Student: The target is a YerC/YecD family TrpR-related protein from Pseudomonadota: MLADDLAEAIALLRNAGDARALLADLCTPAEVHSLAERWQVAKLLDAGAMTYREIHDATGVSTTTIVRVARFLRQENNGGYRMLLDRVGGKL

The starting nanobody, numbered sequentially along its chain, is: QVQLVESGGGLVQSGDSLRLSCTASGRTSGIFLMGWYRQAPGKRRELVADITDDGNTEYADSVKGRFTISRDNTKDTVYLQMNSLKPEDTAVYYCNAFDLDTEEDYWGKGTQVTVSS

Predicted complex (target, then binder):
């Protein structure tokens, strides 16, 4: 499947420089921005220090996006956010 | 407190249509997002569709073009029109509502949809 082939390619990235280059080639600036917003929101939700409205006020990200990111994070249907948040958060 | 009551499930044949309804009652003024999830035997609960109070919708890829979510805010009711049903749509369908003010989720008890070949 096309999505699986892309995932295998992404798995070859070695550092942030590689990732930035690939995102710049694959995505429009708006698409990169949207992905970055969802990641920022996921981090803020995981930290647990802010309400959804506070996150909206601090970031400008829509409440619709915030609520929907929260669903993916908490339901863990795919586990992608949880996996990477654990690695970034210093995973003891 | 919010209570959600689903209706409209049943046993149908492949290719048939069903329409699910879910009505919220109680303290509903803060409900921002309503939607439908489903859980098939041996699988995790998955999003089917949701809709915000101003009509922004999201659909699982597996149901796009076949299912339509709609909402009547005057009745605190969400609907799921399910067309061209397939055996893989067989699941318990759960209504969900999210209150943005309290950040609480509410869930219905679920309604069974069974699609025979």
């Amino acid at each position: 499947m096309l999505a699986d082939d892309l995932a295998e390619a992404i798995a070859l990235l070695r550092n942030a420089g590689d990732a930035r280059a690939l995102l710049a080639d694959l995505c429009t600036p708006a698409e990169v921005h949207s992905l970055a917003e969802r990641w920022q929101v996921a981090k803020l939700l995981d930290a647990g220090a802010m309400t959804y409205r506070e996150i909206h006020d601090a970031t400008g990200v829509s409440t619709t996006t915030i609520v929907r990111v929260a669903r993916f994070l908490r339901q863990e249907n795919n586990g992608g956010y949880r996996m990477l948040l654990d690695r970034v958060g210093g995973k003891l | 407190q919010v209570q959600l009551v689903e209706s409209g499930g049943g046993l149908v044949q492949s290719g048939d249509s069903l329409r699910l309804s879910c009505t919220a009652s109680g303290r509903t003024s803060g409900i921002f997002l309503m939607g439908w999830y489903r859980q098939a035997p041996g699988k995790r609960r998955e999003l089917v569709a949701d809709i915000t109070d101003d009509g922004n919708t999201e659909y699982a890829d597996s149901v796009k073009g076949r299912f339509t979510i709609s909402r009547d805010n005057t009745k605190d009711t969400v609907y799921l029109q399910m067309n061209s049903l397939k055996p893989e749509d067989t699941a318990v369908y759960y209504c969900n509502a999210f209150d943005l003010d309290t950040e609480e989720d509410y869930w219905g008890k679920g309604t069974q949809v069974t699609v025979s070949s």

Tutor: Every structure and binding outcome here comes from computation, not experiment.

Student: The first design changes the binder's Leu33 to Ala, Phe98 to Tyr and Asp105 to Glu. Leu33 in CDR1 touches the target's Arg71. In CDR3, Phe98 rests on the target's Tyr52 and Val67, and Asp105 forms a salt bridge with Arg71. What happens?

Tutor: Predicted affinity decreases sharply. No reliable pose emerges, and the three edits' effects cannot be separated.

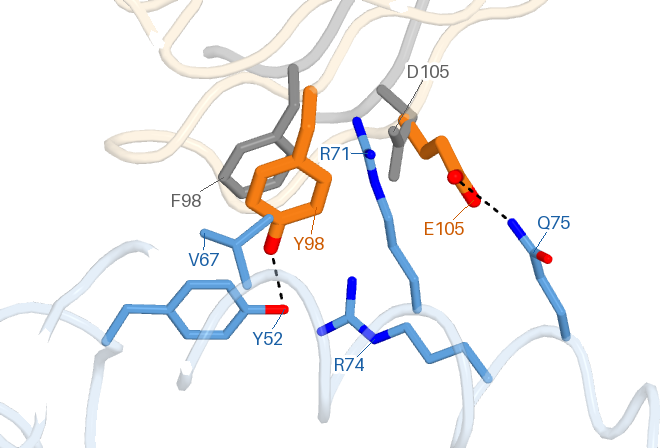
Phe98 to Tyr and Asp105 to Glu near the target's Tyr52, Val67 and Arg71, with old side chains gray, new ones orange and target residues blue. Here and below, any dashes link polar atoms that lie close in one sampled model; the text counts only contacts that most of the models share.

Student: What about only Leu33 to Asn, against the target's Arg71?

Tutor: That is predicted to be harmful, and the pose is uncertain. A polar amide probably suits arginine's hydrocarbon stem less than leucine does.

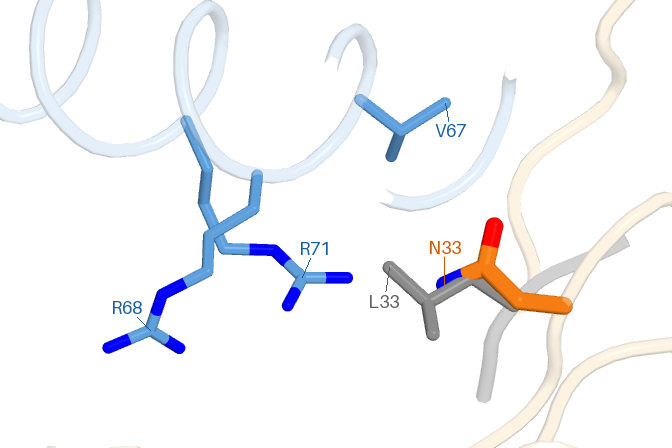
Leu33 to Asn near the target's Val67, Arg68 and Arg71.

Student: And Phe98 to Trp, over the target's Tyr52 and Val67?

Tutor: Computed binding goes down. Tryptophan keeps both contacts and reaches the target's Arg71 and Arg74, but the binder's Glu103 loses the target's Thr51. The larger ring may disturb the fit.

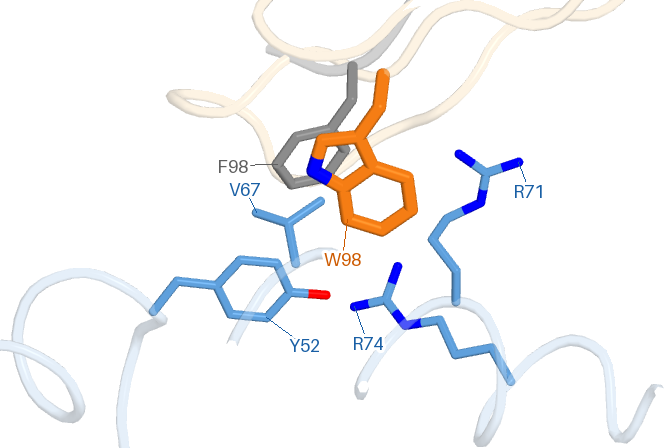
Phe98 to Trp near the target's Tyr52, Val67, Arg71 and Arg74.

Student: Next come Asp50 to Tyr and Thr52 to Ala in CDR2, with Phe98 to Tyr. Asp50 pairs with the target's Arg68, the binder's Thr52 touches the target's Thr64, and Phe98 has its original contacts.

Tutor: This is expected to be a much weaker binder, with no dependable pose. Removing the charge facing Arg68 could contribute, but no edit is isolated.

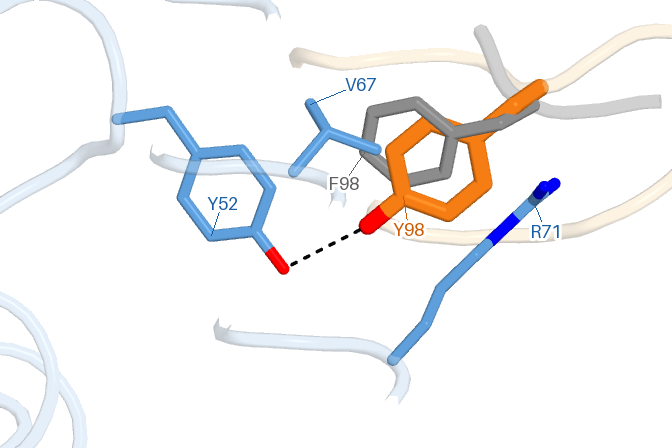
Phe98 to Tyr near the target's Tyr52, Val67 and Arg71.

Student: How about Leu100 to Thr in CDR3? The leucine lies against the target's Tyr52 and Thr63.

Tutor: It is predicted to bind far worse, and its placement is unclear. Threonine is probably too short and polar to cover that patch.

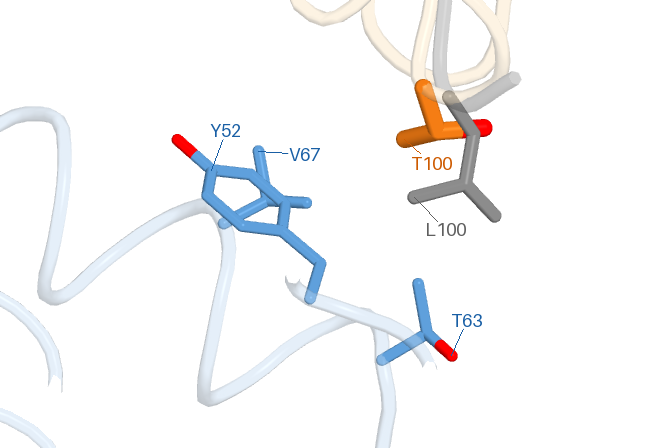
Leu100 to Thr near the target's Tyr52, Thr63 and Val67.

Student: Phe32 in CDR1 covers the target's Thr63, Thr64 and Val67. What does Phe32 to Ser do?

Tutor: Predicted affinity decreases. Serine makes no lasting contact, although the binder's Leu33 gains one with Val67. In this design, the ring's coverage seems to be missed.

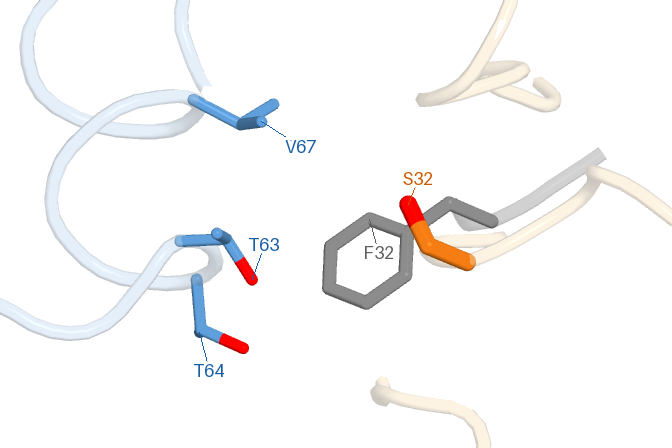
Phe32 to Ser near the target's Thr63, Thr64 and Val67.

Student: Now Asn56 to Asp, Glu58 to Asp and Glu103 to Tyr. In CDR2, Asn56 hydrogen-bonds to the target's Arg68 and Glu58 forms a salt bridge with it. Glu103 in CDR3 touches the target's Thr51 and Tyr52, hydrogen-bonding to the latter's backbone.

Tutor: Together they are predicted to be harmful. Asp56 gains a salt bridge to Arg68, but the shorter Asp58 only grazes it. Tyr103 keeps the Tyr52 interactions and loses Thr51. The losses may outweigh the gain.

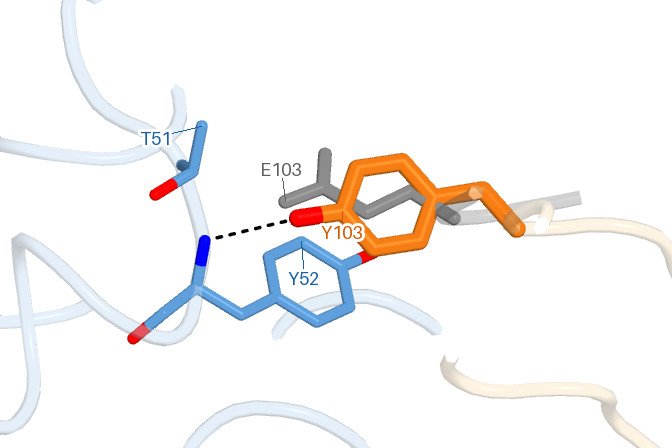
Glu103 to Tyr near the target's Thr51 and Tyr52.

Student: What about Leu100 to Phe, against the target's Tyr52 and Thr63?

Tutor: Computed binding goes up, and this replaces the starting design as the running best. The ring keeps those contacts and adds the target's Arg53, Ile66 and Val67, though the binder's Glu103 loses Thr51. A broad hydrophobic side chain seems to fill the space between these helical residues better.

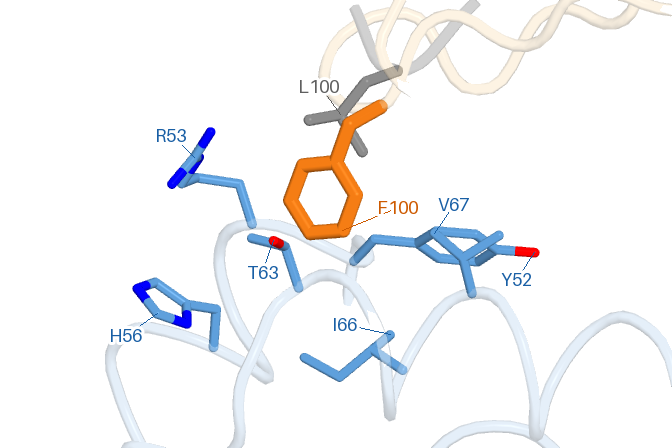
Leu100 to Phe near the target's Tyr52, Arg53, Thr63, Ile66 and Val67.

Student: From there, take Asp53 to Thr, Phe98 to Met and Phe100 to Leu. The binder's Asp53 in CDR2 has no lasting contact, Phe98 touches the target's Tyr52 and Val67, and Phe100 has the contacts just described.

Tutor: The design is predicted to bind worse. Thr53 stays uninvolved, Met98 keeps both contacts, and the binder's Glu103 regains Thr51. Leu100 loses Ile66 and Val67, which probably matters, but methionine's share is unknown.

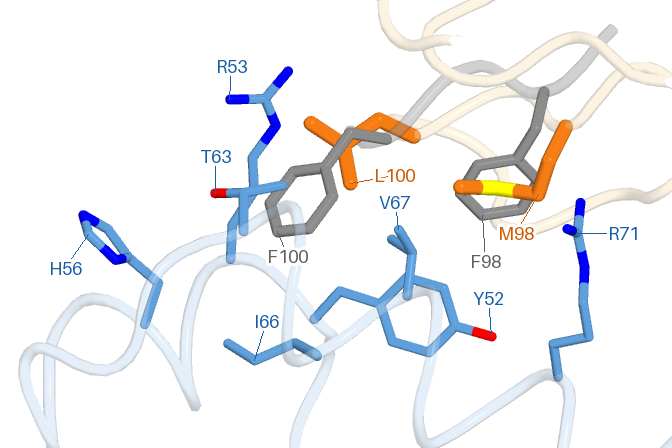
Phe100 to Leu and Phe98 to Met near the target's Tyr52, Thr63, Ile66 and Val67.

Student: And Asp53 to Ile alone, where the aspartate makes no lasting contact?

Tutor: That is predicted to be harmless, with binding about unchanged, and it is not kept. The binder's Leu33 gains contact with the target's Arg71, but isoleucine itself stays off the target, probably explaining the indifference.

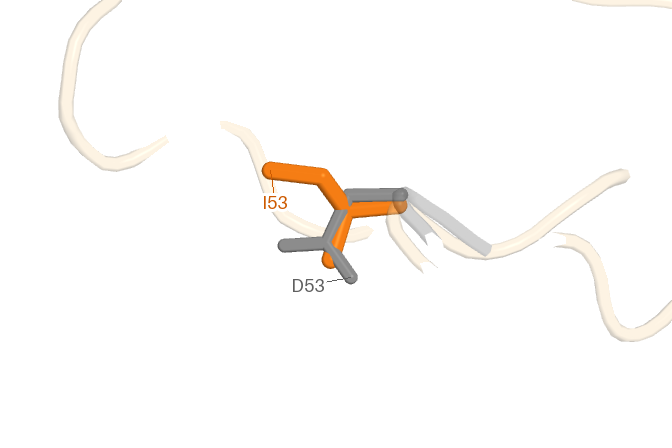
Asp53 to Ile, with no target residue close enough to draw.

Student: Next are Phe32 to Val, Asn56 to Leu and Asp101 to Asn. Phe32 covers the target's Thr63, Thr64 and Val67, Asn56 hydrogen-bonds to Arg68, and Asp101 in CDR3 forms a salt bridge with the target's Arg53.

Tutor: Predicted affinity decreases. Val32 touches only Val67, Leu56 keeps only its backbone bond to Arg68, and Asn101 offers Arg53 just a hydrogen bond. The binder's Glu58 also loses its salt bridge, and its Tyr37 a hydrogen bond to Arg71. Weaker pairing with the arginines may outweigh some new packing elsewhere.

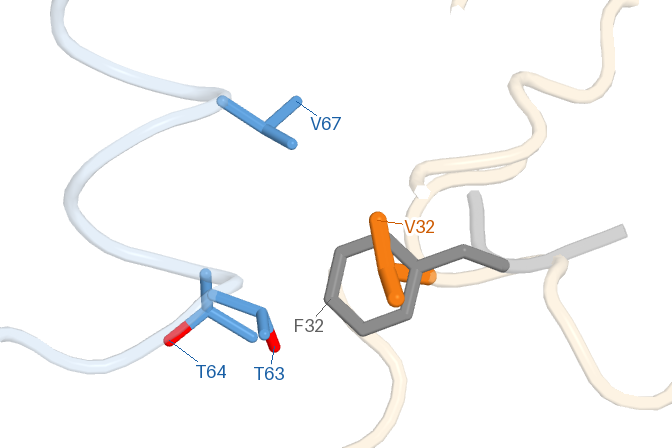
Phe32 to Val near the target's Thr63, Thr64 and Val67.

Student: What does Phe98 to Tyr do alone, over the target's Tyr52 and Val67?

Tutor: Computed binding goes down steeply, leaving no trustworthy pose. The hydroxyl may be poorly accommodated there, since the bulkier tryptophan does keep a pose. This edit could also account for much of the loss in both earlier designs containing it.

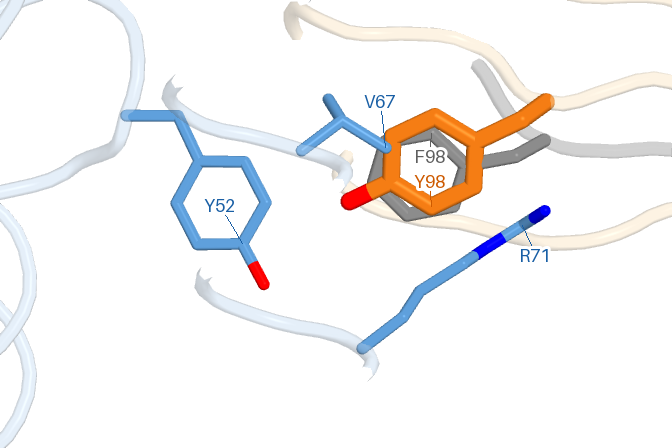
Phe98 to Tyr near the target's Tyr52, Val67 and Arg71.

Student: And Glu103 to Leu? The glutamate touches the target's Tyr52 and hydrogen-bonds to its backbone.

Tutor: Expect a much weaker binder, with no convincing pose predicted. Leucine's side chain cannot form hydrogen bonds, whereas glutamate and tyrosine can, so that anchor probably matters.

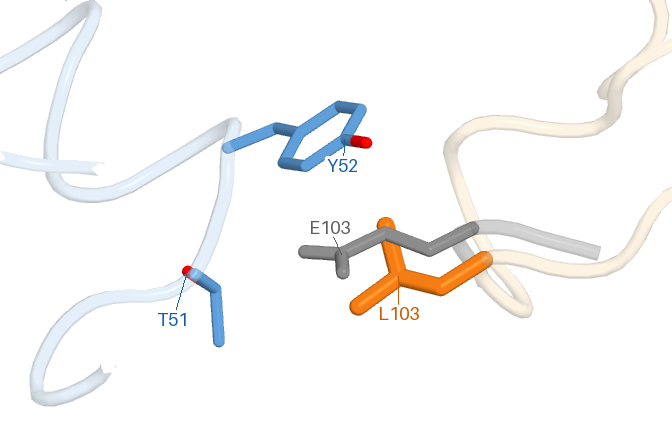
Glu103 to Leu, laid onto the earlier design's pose, near the target's Thr51 and Tyr52.

Student: Now Phe32 to Ser with Phe100 present. Phe32 still covers the target's Thr63, Thr64 and Val67.

Tutor: Here predicted affinity increases, giving a new running best. Serine only brushes Val67, and the binder's Tyr37 loses its bond to Arg71. However, the binder's Asp54 gains a hydrogen bond to Thr64, which its Asn56 now touches too. Perhaps Phe100 covers Thr63 and Val67 well enough that removing the other ring lets CDR2 settle closer. The same edit is predicted to be harmful alongside Leu100, so context matters.

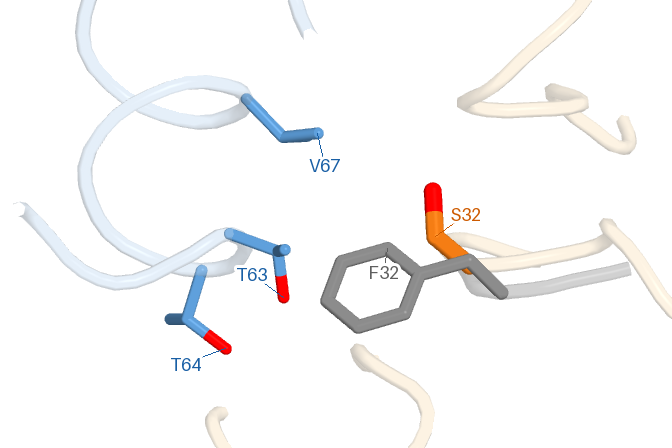
Phe32 to Ser near the target's Thr63, Thr64 and Val67.

Student: Then come Ser32 to His, Ile51 to Val and Asp53 to Ile. Ser32 brushes the target's Val67, Ile51 in CDR2 grazes Arg68, and Asp53 has no lasting contact.

Tutor: This is expected to be a stronger binder, and all three edits enter the running best. His32 hydrogen-bonds to the target's Thr63 and lies against Thr63, Thr64 and Val67. Val51 still just grazes Arg68, and Ile53 stays off the target. A polar ring plausibly suits those threonines, though no design isolates its contribution.

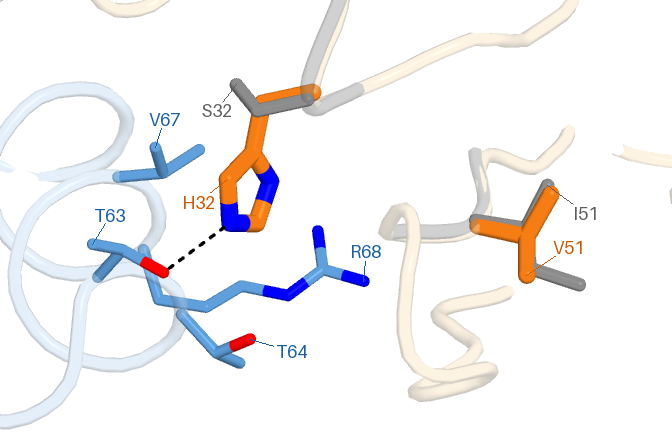
Ser32 to His and Ile51 to Val near the target's Thr63, Thr64, Val67 and Arg68.

Student: What about Phe98 to Gly? The ring now rests on the target's Tyr52.

Tutor: It is predicted to be very harmful. Glycine hardly reaches the target's Val67 and Arg71. The binder's Leu33 and Tyr37 gain arginine contacts, but His32 loses Val67, and the hydrogen bonds from Tyr37 to Gln75 and Asp54 to Thr64 disappear. The ring seems to brace the wider interface.

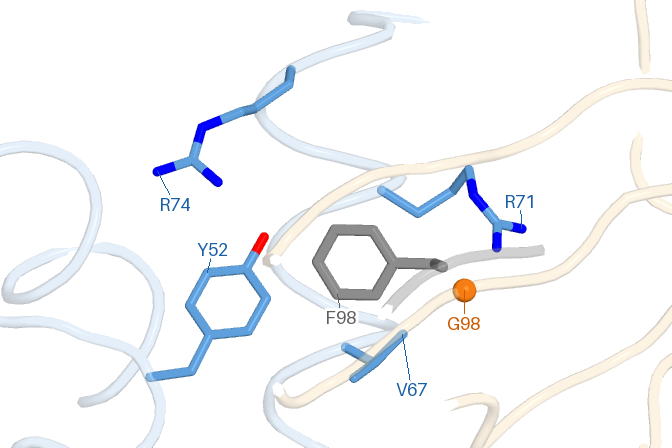
Phe98 to Gly near the target's Tyr52, Val67, Arg71 and Arg74.

Student: Which design is best overall?

Tutor: The one carrying Phe32 to His, Ile51 to Val, Asp53 to Ile and Leu100 to Phe. It is predicted to bind far better than the start, with a confidently modelled interface: QVQLVESGGGLVQSGDSLRLSCTASGRTSGIHLMGWYRQAPGKRRELVADVTIDGNTEYADSVKGRFTISRDNTKDTVYLQMNSLKPEDTAVYYCNAFDFDTEEDYWGKGTQVTVSS

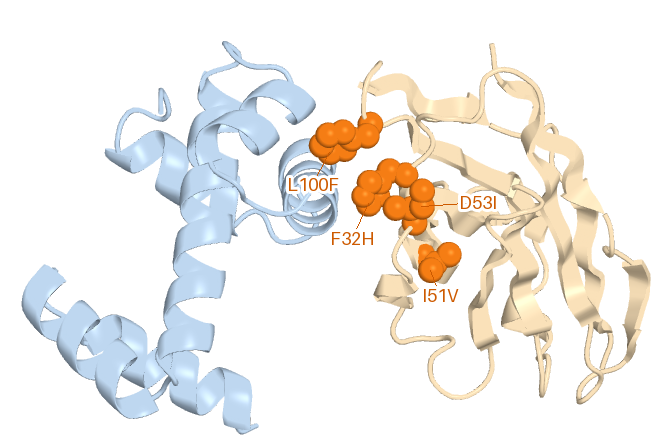
The whole final complex, with the target pale blue, the binder pale orange and side chains that differ from the start as orange spheres.

Student: So what does this target want from a binder?

Tutor: The predictions favor phenylalanine at binder positions 98 and 100, both against the target's Tyr52, with Phe100 extending to Ile66 and Val67. They also favor Leu33 against Arg71 and a hydrogen-bonding side chain such as Glu103 by Tyr52's backbone. With Phe100 present, position 32 can be small or polar, and the best design has histidine there.

That design also meets the target's arginines with acids: Asp50 with Arg68, Asp101 with Arg53 and Asp105 with Arg71, though none is tested alone. The binder's Asn56, Asn96, Asp54 and framework Tyr37 hydrogen-bond to Arg68, Arg71, Thr64 and Gln75, respectively. Binder position 53 appears tolerant.

The predictions argue against tyrosine, tryptophan or glycine at 98, threonine at 100, asparagine at 33 and leucine at 103.